# Side-chain edits in a minibinder against NrdH-redoxin

A phenylalanine in a loop just beyond a helix distinguished this site on NrdH-redoxin from Actinomycetes. It adjoined a nonpolar strip of leucine and methionine side chains, bordered by basic residues. All structures and binding outcomes described here were predicted by computation, and none was measured experimentally.

Target sequence: MSEEHEGVVMYWRPGCVFCMNLRLSLLFTRLRYTKRNIWRDKDAAAFVRSVADGNETVPTVTVAGHAMVNPSKRQLLDAVREYAPHLL

Starting minibinder, 94 residues: QSLFERVYERVLTMFLPTEGVFYIRRNLGNYAHRFLRVFYRIISKNPELKRIWEEAKRRDGEFENPFEEFMYAAYVLLHFGAYDILREIFRALQ

The predicted pose of the binder on its target:
């Protein structure tokens, strides 16, 4: 099992308005996460396609391995509370 | 409503998908470059603001174009209530 399934990962691309809104909404929260740029990371793009019906839909966020396509800040934080509460 | 407040609201509407997308507007692009030149000049002379900006970039500083960098810079200034600095930048752009 990948240790990456213990945290929060945001899959994003440059020029994505929804990605930028989510990134800014989290900028000064205490939530830490890593980002994977699907335009520069083939494995990240393949992962997004596997959870977004074959599309490269972003932002896509995983919380402890649980994937959400285009989540709101609220939905993301709710998932953190449920699956990775130690990150709050 | 001051000109500053209208520009401030315009910057924020870049986050609202229903208001239209302002990714590539020639006037906004020129504005973003000019804003950033003045912004970086100001932070070079303001150690507290420089520290805040470096912390913001450390948290999430991956900018692929001037629009993203401009939006982050404006957001940081707004978040910390640095309205006098925003006014100074806009005056310099006049």
């Amino acid at each position: 099992m990948s240790e990456e399934h213990e945290g929060v990962v945001m899959y994003w691309r440059p020029g994505c308005v929804f990605c930028m809104n989510l990134r800014l909404s989290l900028l000064f929260t205490r939530l830490r996460y890593t980002k994977r740029n699907i335009w520069r990371d083939k494995d990240a793009a393949a992962f997004v396609r596997s959870v977004a019906d074959g599309n490269e839909t972003v932002p896509t966020v995983t919380v402890a391995g649980h994937a959400m396509v285009n989540p709101s800040k609220r939905q993301l934080l709710d998932a953190v509370r449920e699956y990775a509460p130690h990150l709050l | 409503q001051s000109l500053f407040e209208r520009v401030y609201e315009r910057v924020l509407t870049m986050f609202l998908p229903t208001e239209g997308v302002f990714y590539i507007r020639r006037n906004l692009g020129n504005y973003a470059h000019r804003f950033l030149r003045v912004f970086y000049r100001i932070i070079s002379k303001n150690p507290e603001l420089k520290r805040i900006w470096e912390e913001a970039k450390r948290r999430d500083g991956e900018f692929e174009n001037p629009f993203e960098e401009f939006m982050y810079a404006a957001y940081v200034l707004l978040h910390f209530g640095a309205y006098d600095i925003l006014r100074e930048i806009f005056r310099a752009l006049q």

Initially, binder helix 5 lay across target Met20, Leu24, Leu27 and Phe28, while acidic residues in helix 4 and the following loop met target Arg23, Lys35 and Arg40. Each design was made from, and compared with, the best design so far.

## Asp60 to Asn and Glu64 to Ile

Replacing these binder acids with asparagine and isoleucine gave a design that ranked worse. Asp60 in helix 4 had formed salt bridges with target Arg23 and Lys35, and loop residue Glu64 with target Arg40. Losing these charge pairs was a plausible cause, although the new complex could not be modelled reliably.

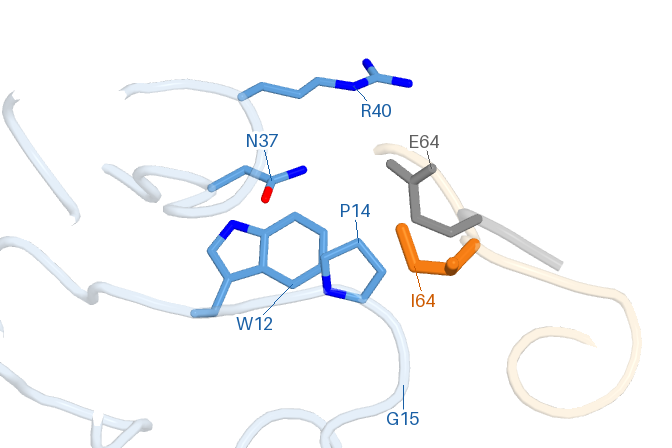
Glu64 to Ile, with the old side chain gray, the new one orange, and target Trp12, Pro14 and Arg40 blue. In every panel, a dashed line is a polar contact in that particular model; the text counts only contacts that most of the models share.

## Ala56 to Glu and Phe80 to Gln

With Glu56 in helix 4 and Gln80 in helix 5, the binder was predicted to bind more weakly. Both original residues had rested against target Phe28, whose ring probably suited polar neighbours less well. No dependable binding arrangement emerged.

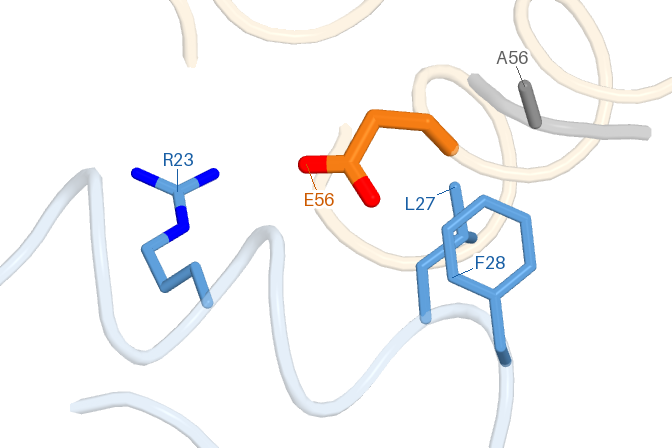
Ala56 to Glu, beside target Leu27 and Phe28.

## Tyr72 to Phe

Phenylalanine at this helix 5 position ranked better and was carried forward. The tyrosine's hydrogen bond to target Arg23 disappeared, but the ring still lay against target Arg23, Leu24 and Leu27 and now reached Met20. In these largely nonpolar surroundings, burying a hydroxyl may have cost more than its bond returned.

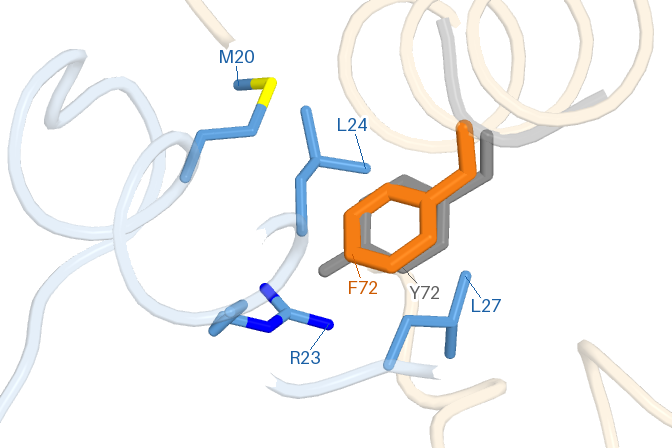
Tyr72 to Phe, among target Met20, Arg23, Leu24 and Leu27.

## Arg25 to Lys and Arg59 to Tyr

The binder carrying Lys25 and Tyr59 ranked worse. Position 25 in helix 2 made no lasting target contact. In helix 4, Arg59 had hydrogen-bonded to the backbone of target Leu27, whereas tyrosine bonded to that of Leu26 and Leu31. Binder positions 56 and 59 both lost contact with target Phe28, which may have outweighed the new interactions.

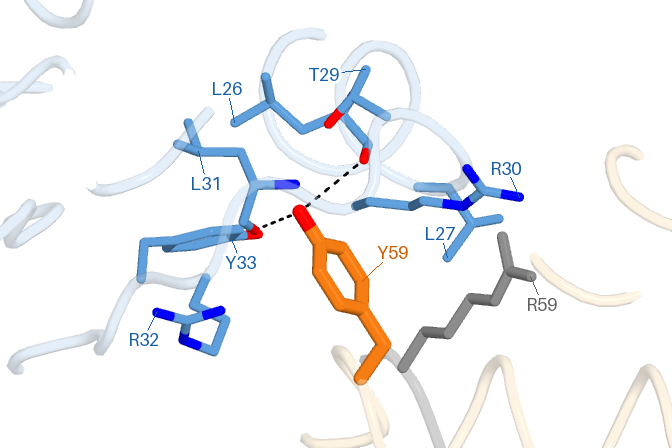
Arg59 to Tyr, near target Leu26, Leu27, Leu31 and Tyr33.

## Asn46 to His

Histidine at binder position 46 left the ranking about the same and was not kept. Neither side chain at this loop position engaged the target consistently.

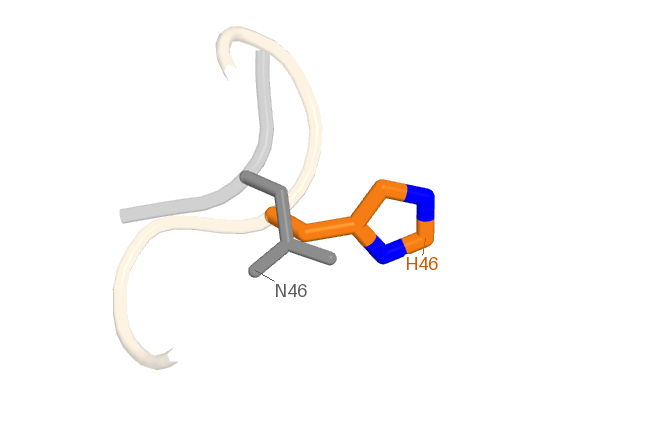
Asn46 to His, with no target residue near enough to draw.

## Glu68 to Arg

Reversing this charge in helix 5 made the design rank far worse. Binder Glu68 had formed a salt bridge with target Arg23, bonded to the Gly15 backbone and touched Met20. Arginine probably replaced attraction to Arg23 with repulsion, though the edited binder could not be placed with confidence.

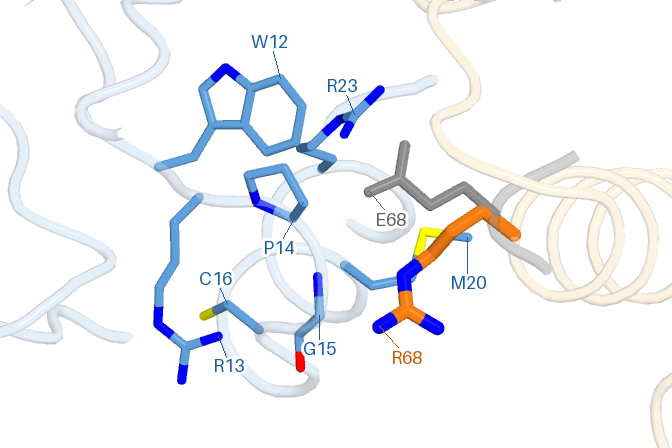
Glu68 to Arg, near target Gly15, Met20 and Arg23.

## Glu64 to Asp and Phe72 to Tyr

Far weaker binding was predicted with Asp64 and Tyr72, and the complex was too uncertain to interpret. Tyrosine restored the hydroxyl whose removal had helped, while the shorter acid may have reached target Arg40 less easily. Their contributions were not separated.

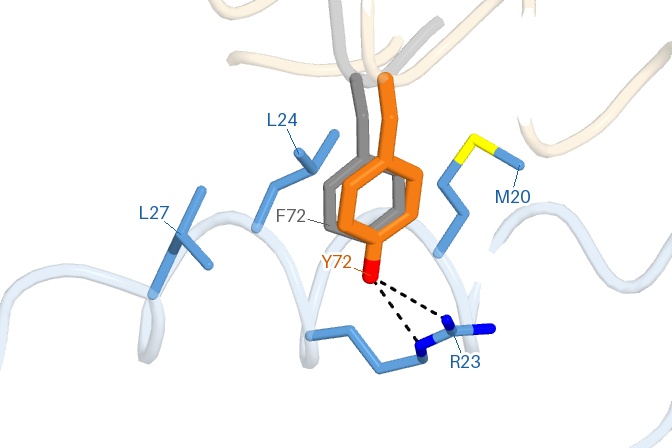
Phe72 to Tyr, among target Met20, Arg23, Leu24 and Leu27.

## Lys45 to Glu and Phe72 to Ile

The design with Glu45 and Ile72 ranked better, and both edits were retained. Position 45 in helix 3 had no persistent target partner, and isoleucine only grazed target Met20, Arg23, Leu24 and Leu27, where the ring had packed. Elsewhere, binder Leu3 gained packing with target Ser25 and binder Glu64 with target Arg40, while binder Ala56 left target Phe28. A smaller residue may have let the surfaces settle differently, but the charge reversal could also have contributed.

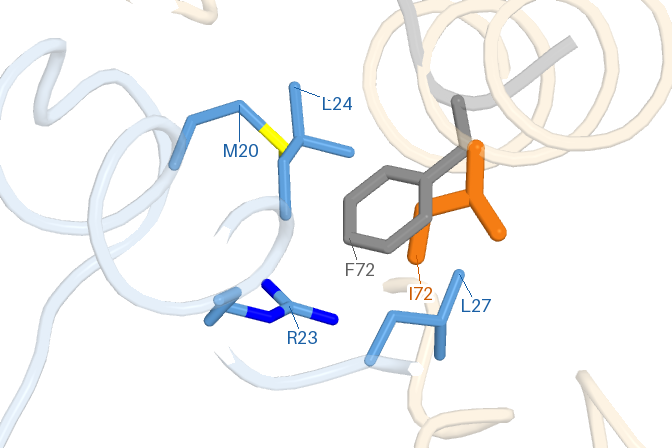
Phe72 to Ile, facing target Met20, Arg23, Leu24 and Leu27.

## Phe15 to Glu and Tyr40 to Arg

With Glu15 in a loop and Arg40 in helix 3, the binder ranked far better and became the best design so far. Neither position held a steady target contact immediately before or after the edits. However, binder Val21 now met target Leu24, and binder Phe22 met target Val17 and Met20, while binder Leu3 withdrew from target Asn21, Leu24 and Ser25. The pair seemingly acted indirectly, bringing helix 2 onto the nonpolar strip.

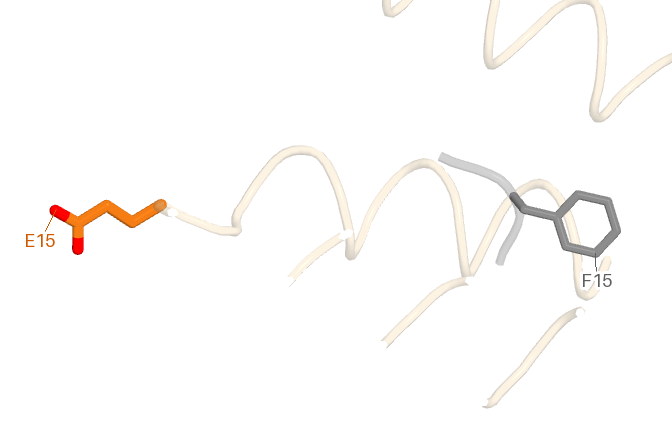
Phe15 to Glu, with the old binder overlaid on the new pose and no target residue within drawing range.

## Asp60 to Trp and Glu62 to Asp

Predicted binding was essentially unchanged with Trp60 and Asp62, and neither was kept. Tryptophan traded salt bridges to target Arg23 and Lys35 for packing against Met20, Arg23, Leu24 and Leu27. Binder loop position 62 lost its backbone hydrogen bond to target Arg23, and binder Glu64 and Glu68 lost their salt bridges. Added nonpolar burial may have offset these polar losses.

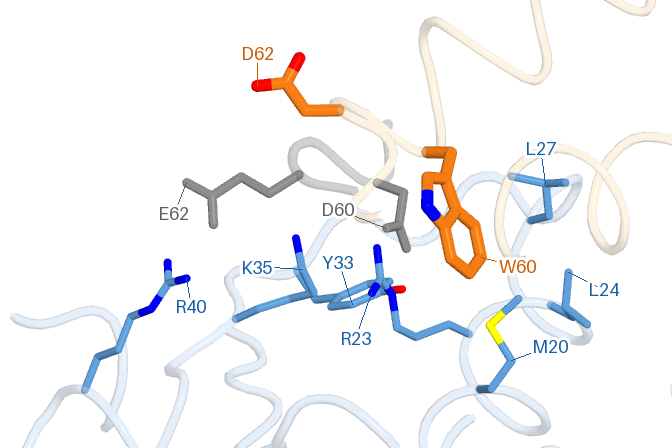
Asp60 to Trp and Glu62 to Asp, near target Met20, Arg23, Leu27 and Lys35.

## Leu78 to Ile

Isoleucine at binder position 78 ranked about level with leucine and was not adopted. Although in helix 5, neither isomer made sustained contact with the target.

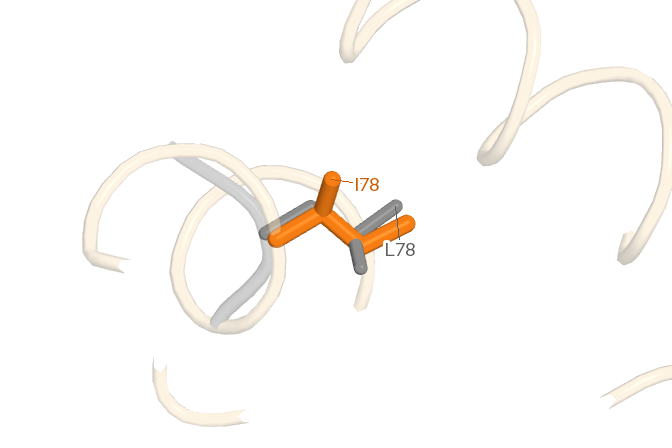
Leu78 to Ile, with no target residue close enough to show.

## Ala56 to Ser and Tyr75 to Ala

Combining Ser56 with Ala75 ranked far worse. Binder Tyr75 in helix 5 had covered target Leu24, Leu27 and Phe28 and hydrogen-bonded to the Leu24 backbone. Alanine scarcely reached these residues, and serine only brushed target Leu27 and Phe28. Together the edits probably left this hydrophobic patch poorly covered.

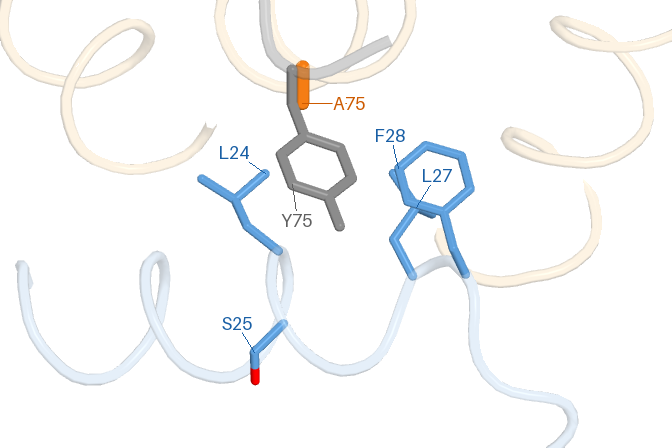
Tyr75 to Ala, opposite target Leu24, Leu27 and Phe28.

## Ala56 to His and Met71 to Tyr

The binder bearing His56 and Tyr71 was predicted to bind far more weakly. Ala56 had sat against target Phe28, and Met71 in helix 5 against target Met20. Rigid rings may have fitted poorly in place of small or flexible side chains, but no reliable complex was available to confirm this.

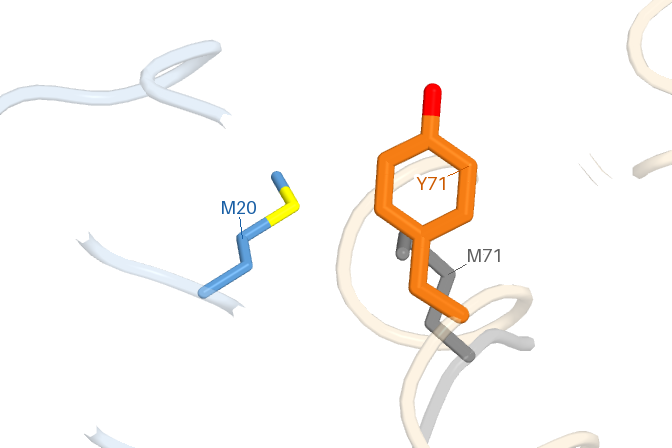
Met71 to Tyr, beside target Met20.

## Arg59 to Tyr and Glu64 to Tyr

Tyrosines at binder positions 59 and 64 ranked worse. Tyr59 removed a positive charge near target Arg32, but again gave up target Phe28 and shifted its backbone partners to Leu26 and Leu31. Tyr64 lost the salt bridge to target Arg40 and the packing against Trp12 and Pro14. Either loss could have mattered.

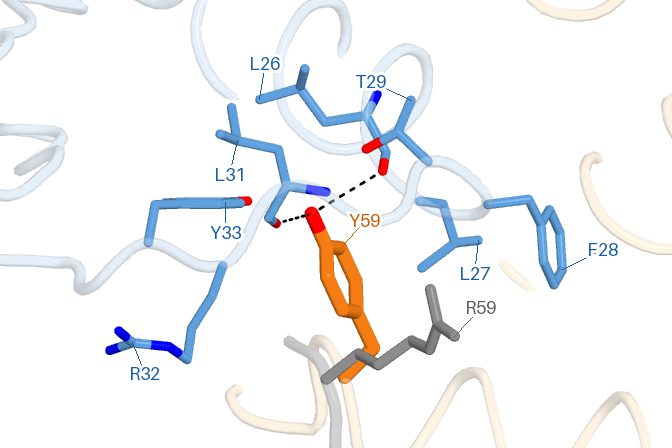
Arg59 to Tyr, near target Leu26, Phe28, Leu31 and Arg32.

## Glu64 to Asp and Ile72 to Val

Shortening these binder residues to Asp64 and Val72 hardly changed the ranking, and neither edit was retained. Aspartate only skimmed target Trp12, Pro14 and Asn37, without the Arg40 salt bridge, while valine lightly touched target Leu24 and Leu27. That bridge therefore appeared dispensable in this setting.

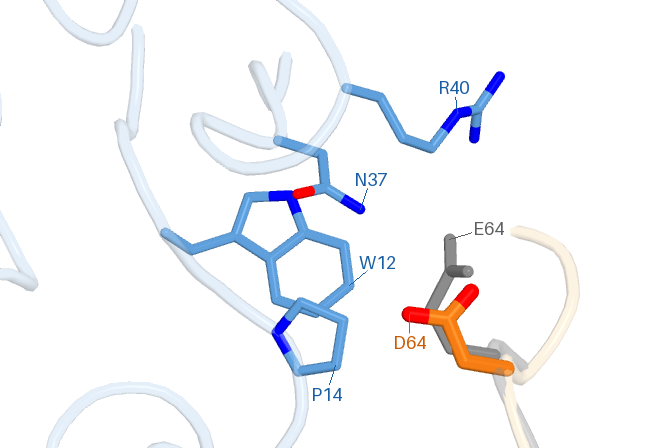
Glu64 to Asp, near target Trp12, Pro14, Asn37 and Arg40.

## Phe22 to Gln and Ile72 to Trp

Introducing Gln22 and Trp72 ranked far worse. Glutamine lost the ring's contacts with target Val17, Met20 and Asn21. Tryptophan pressed against target Met20, Arg23 and Leu24, the binder shifted, and its Val21 left target Leu24. Lost helix 2 packing and crowding at position 72 were both plausible causes.

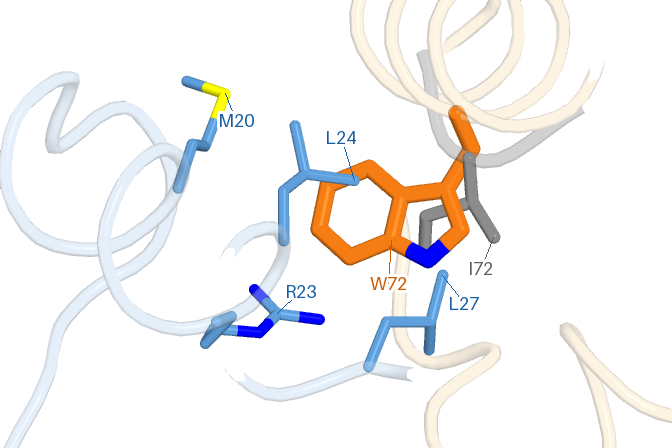
Ile72 to Trp, among target Met20, Arg23, Leu24 and Leu27.

## Met14 to Phe and Phe63 to Tyr

Placing Phe14 and Tyr63 in the binder's loops gave far weaker predicted binding. Neither original residue had steadily touched the target, nor did Phe14, and Tyr63 merely grazed target Arg23. Binder Asp60 lost a backbone hydrogen bond to target Lys35, but the contacts did not explain so large a decline.

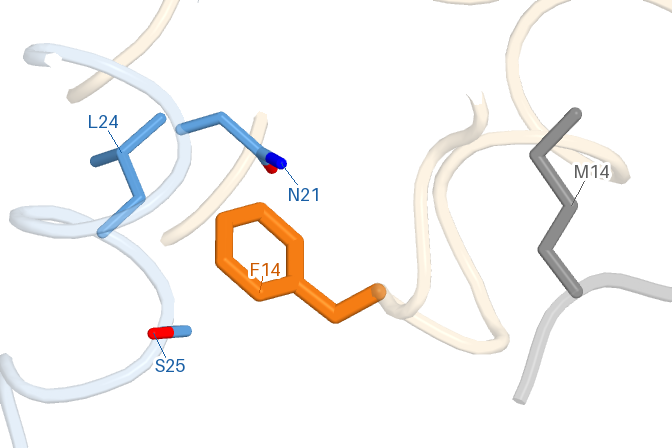
Met14 to Phe near target Asn21, Leu24 and Ser25, with the old binder overlaid on the new pose.

## Asn46 to His, revisited

In the newer background, His46 again ranked about the same and was left out. This binder loop position still had no regular target partner, although some contacts elsewhere rearranged.

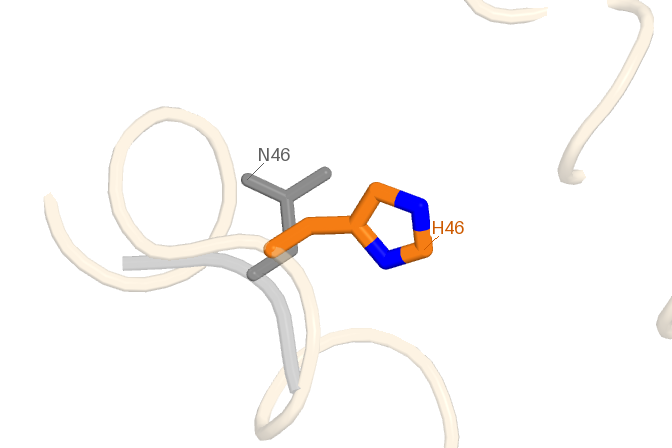
Asn46 to His, with no target residue near enough to appear.

## Phe22 to His and His79 to Trp

The design containing His22 and Trp79 ranked far worse. Histidine hydrogen-bonded to target Asn21 but lost the packing against Val17 and Met20, whereas tryptophan in helix 5 maintained contact with target Phe28. Both polar replacements of binder Phe22 thus accompanied large declines, suggesting that its hydrophobic ring mattered, although neither was tested alone.

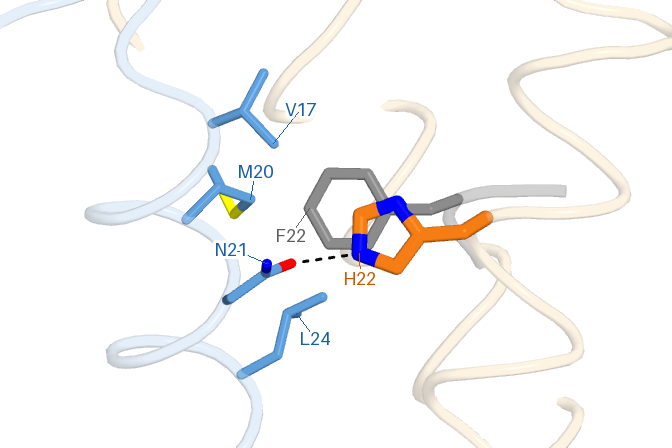
Phe22 to His, near target Val17, Met20 and Asn21.

## The final design

The overall best design carried Phe15 to Glu, Tyr40 to Arg, Lys45 to Glu and Tyr72 to Ile, the last by way of phenylalanine. It ranked far better than the start, and its interface was predicted with confidence.

Final sequence: QSLFERVYERVLTMELPTEGVFYIRRNLGNYAHRFLRVFRRIISENPELKRIWEEAKRRDGEFENPFEEFMIAAYVLLHFGAYDILREIFRALQ

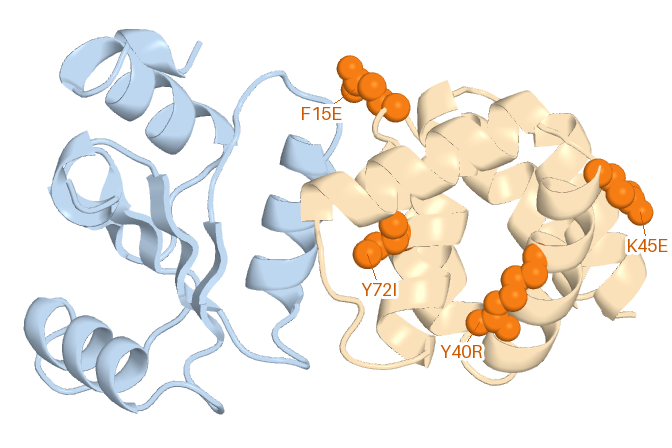
The final complex, with the target pale blue, the binder pale orange and side chains differing from the start as orange spheres.

## What the target wanted from a binder

The predictions favored broad coverage of the target's nonpolar strip. Binder Val21, Phe22 and Met71 supplied hydrophobic packing around target Val17, Met20 and Leu24. The binder's large Tyr75 and small Ala56, with Val76, His79 and Phe80, surrounded target Phe28. At binder position 72, phenylalanine outranked tyrosine, and the highest-ranking designs held compact isoleucine or valine.

Around this core, the predictions favored an acid at binder position 68, facing target Arg23, and binder Arg59 against the target backbone. Binder Asp60 and Glu64 added salt bridges, although some combinations tolerated their loss. Binder Glu15 and Arg40 helped as a pair, apparently indirectly.

The clearest edit to avoid was arginine at binder position 68. Paired edits also argued against polar residues at 22, 56 or 80, truncation at 75, tyrosine at 59 or 71, and tryptophan at 72.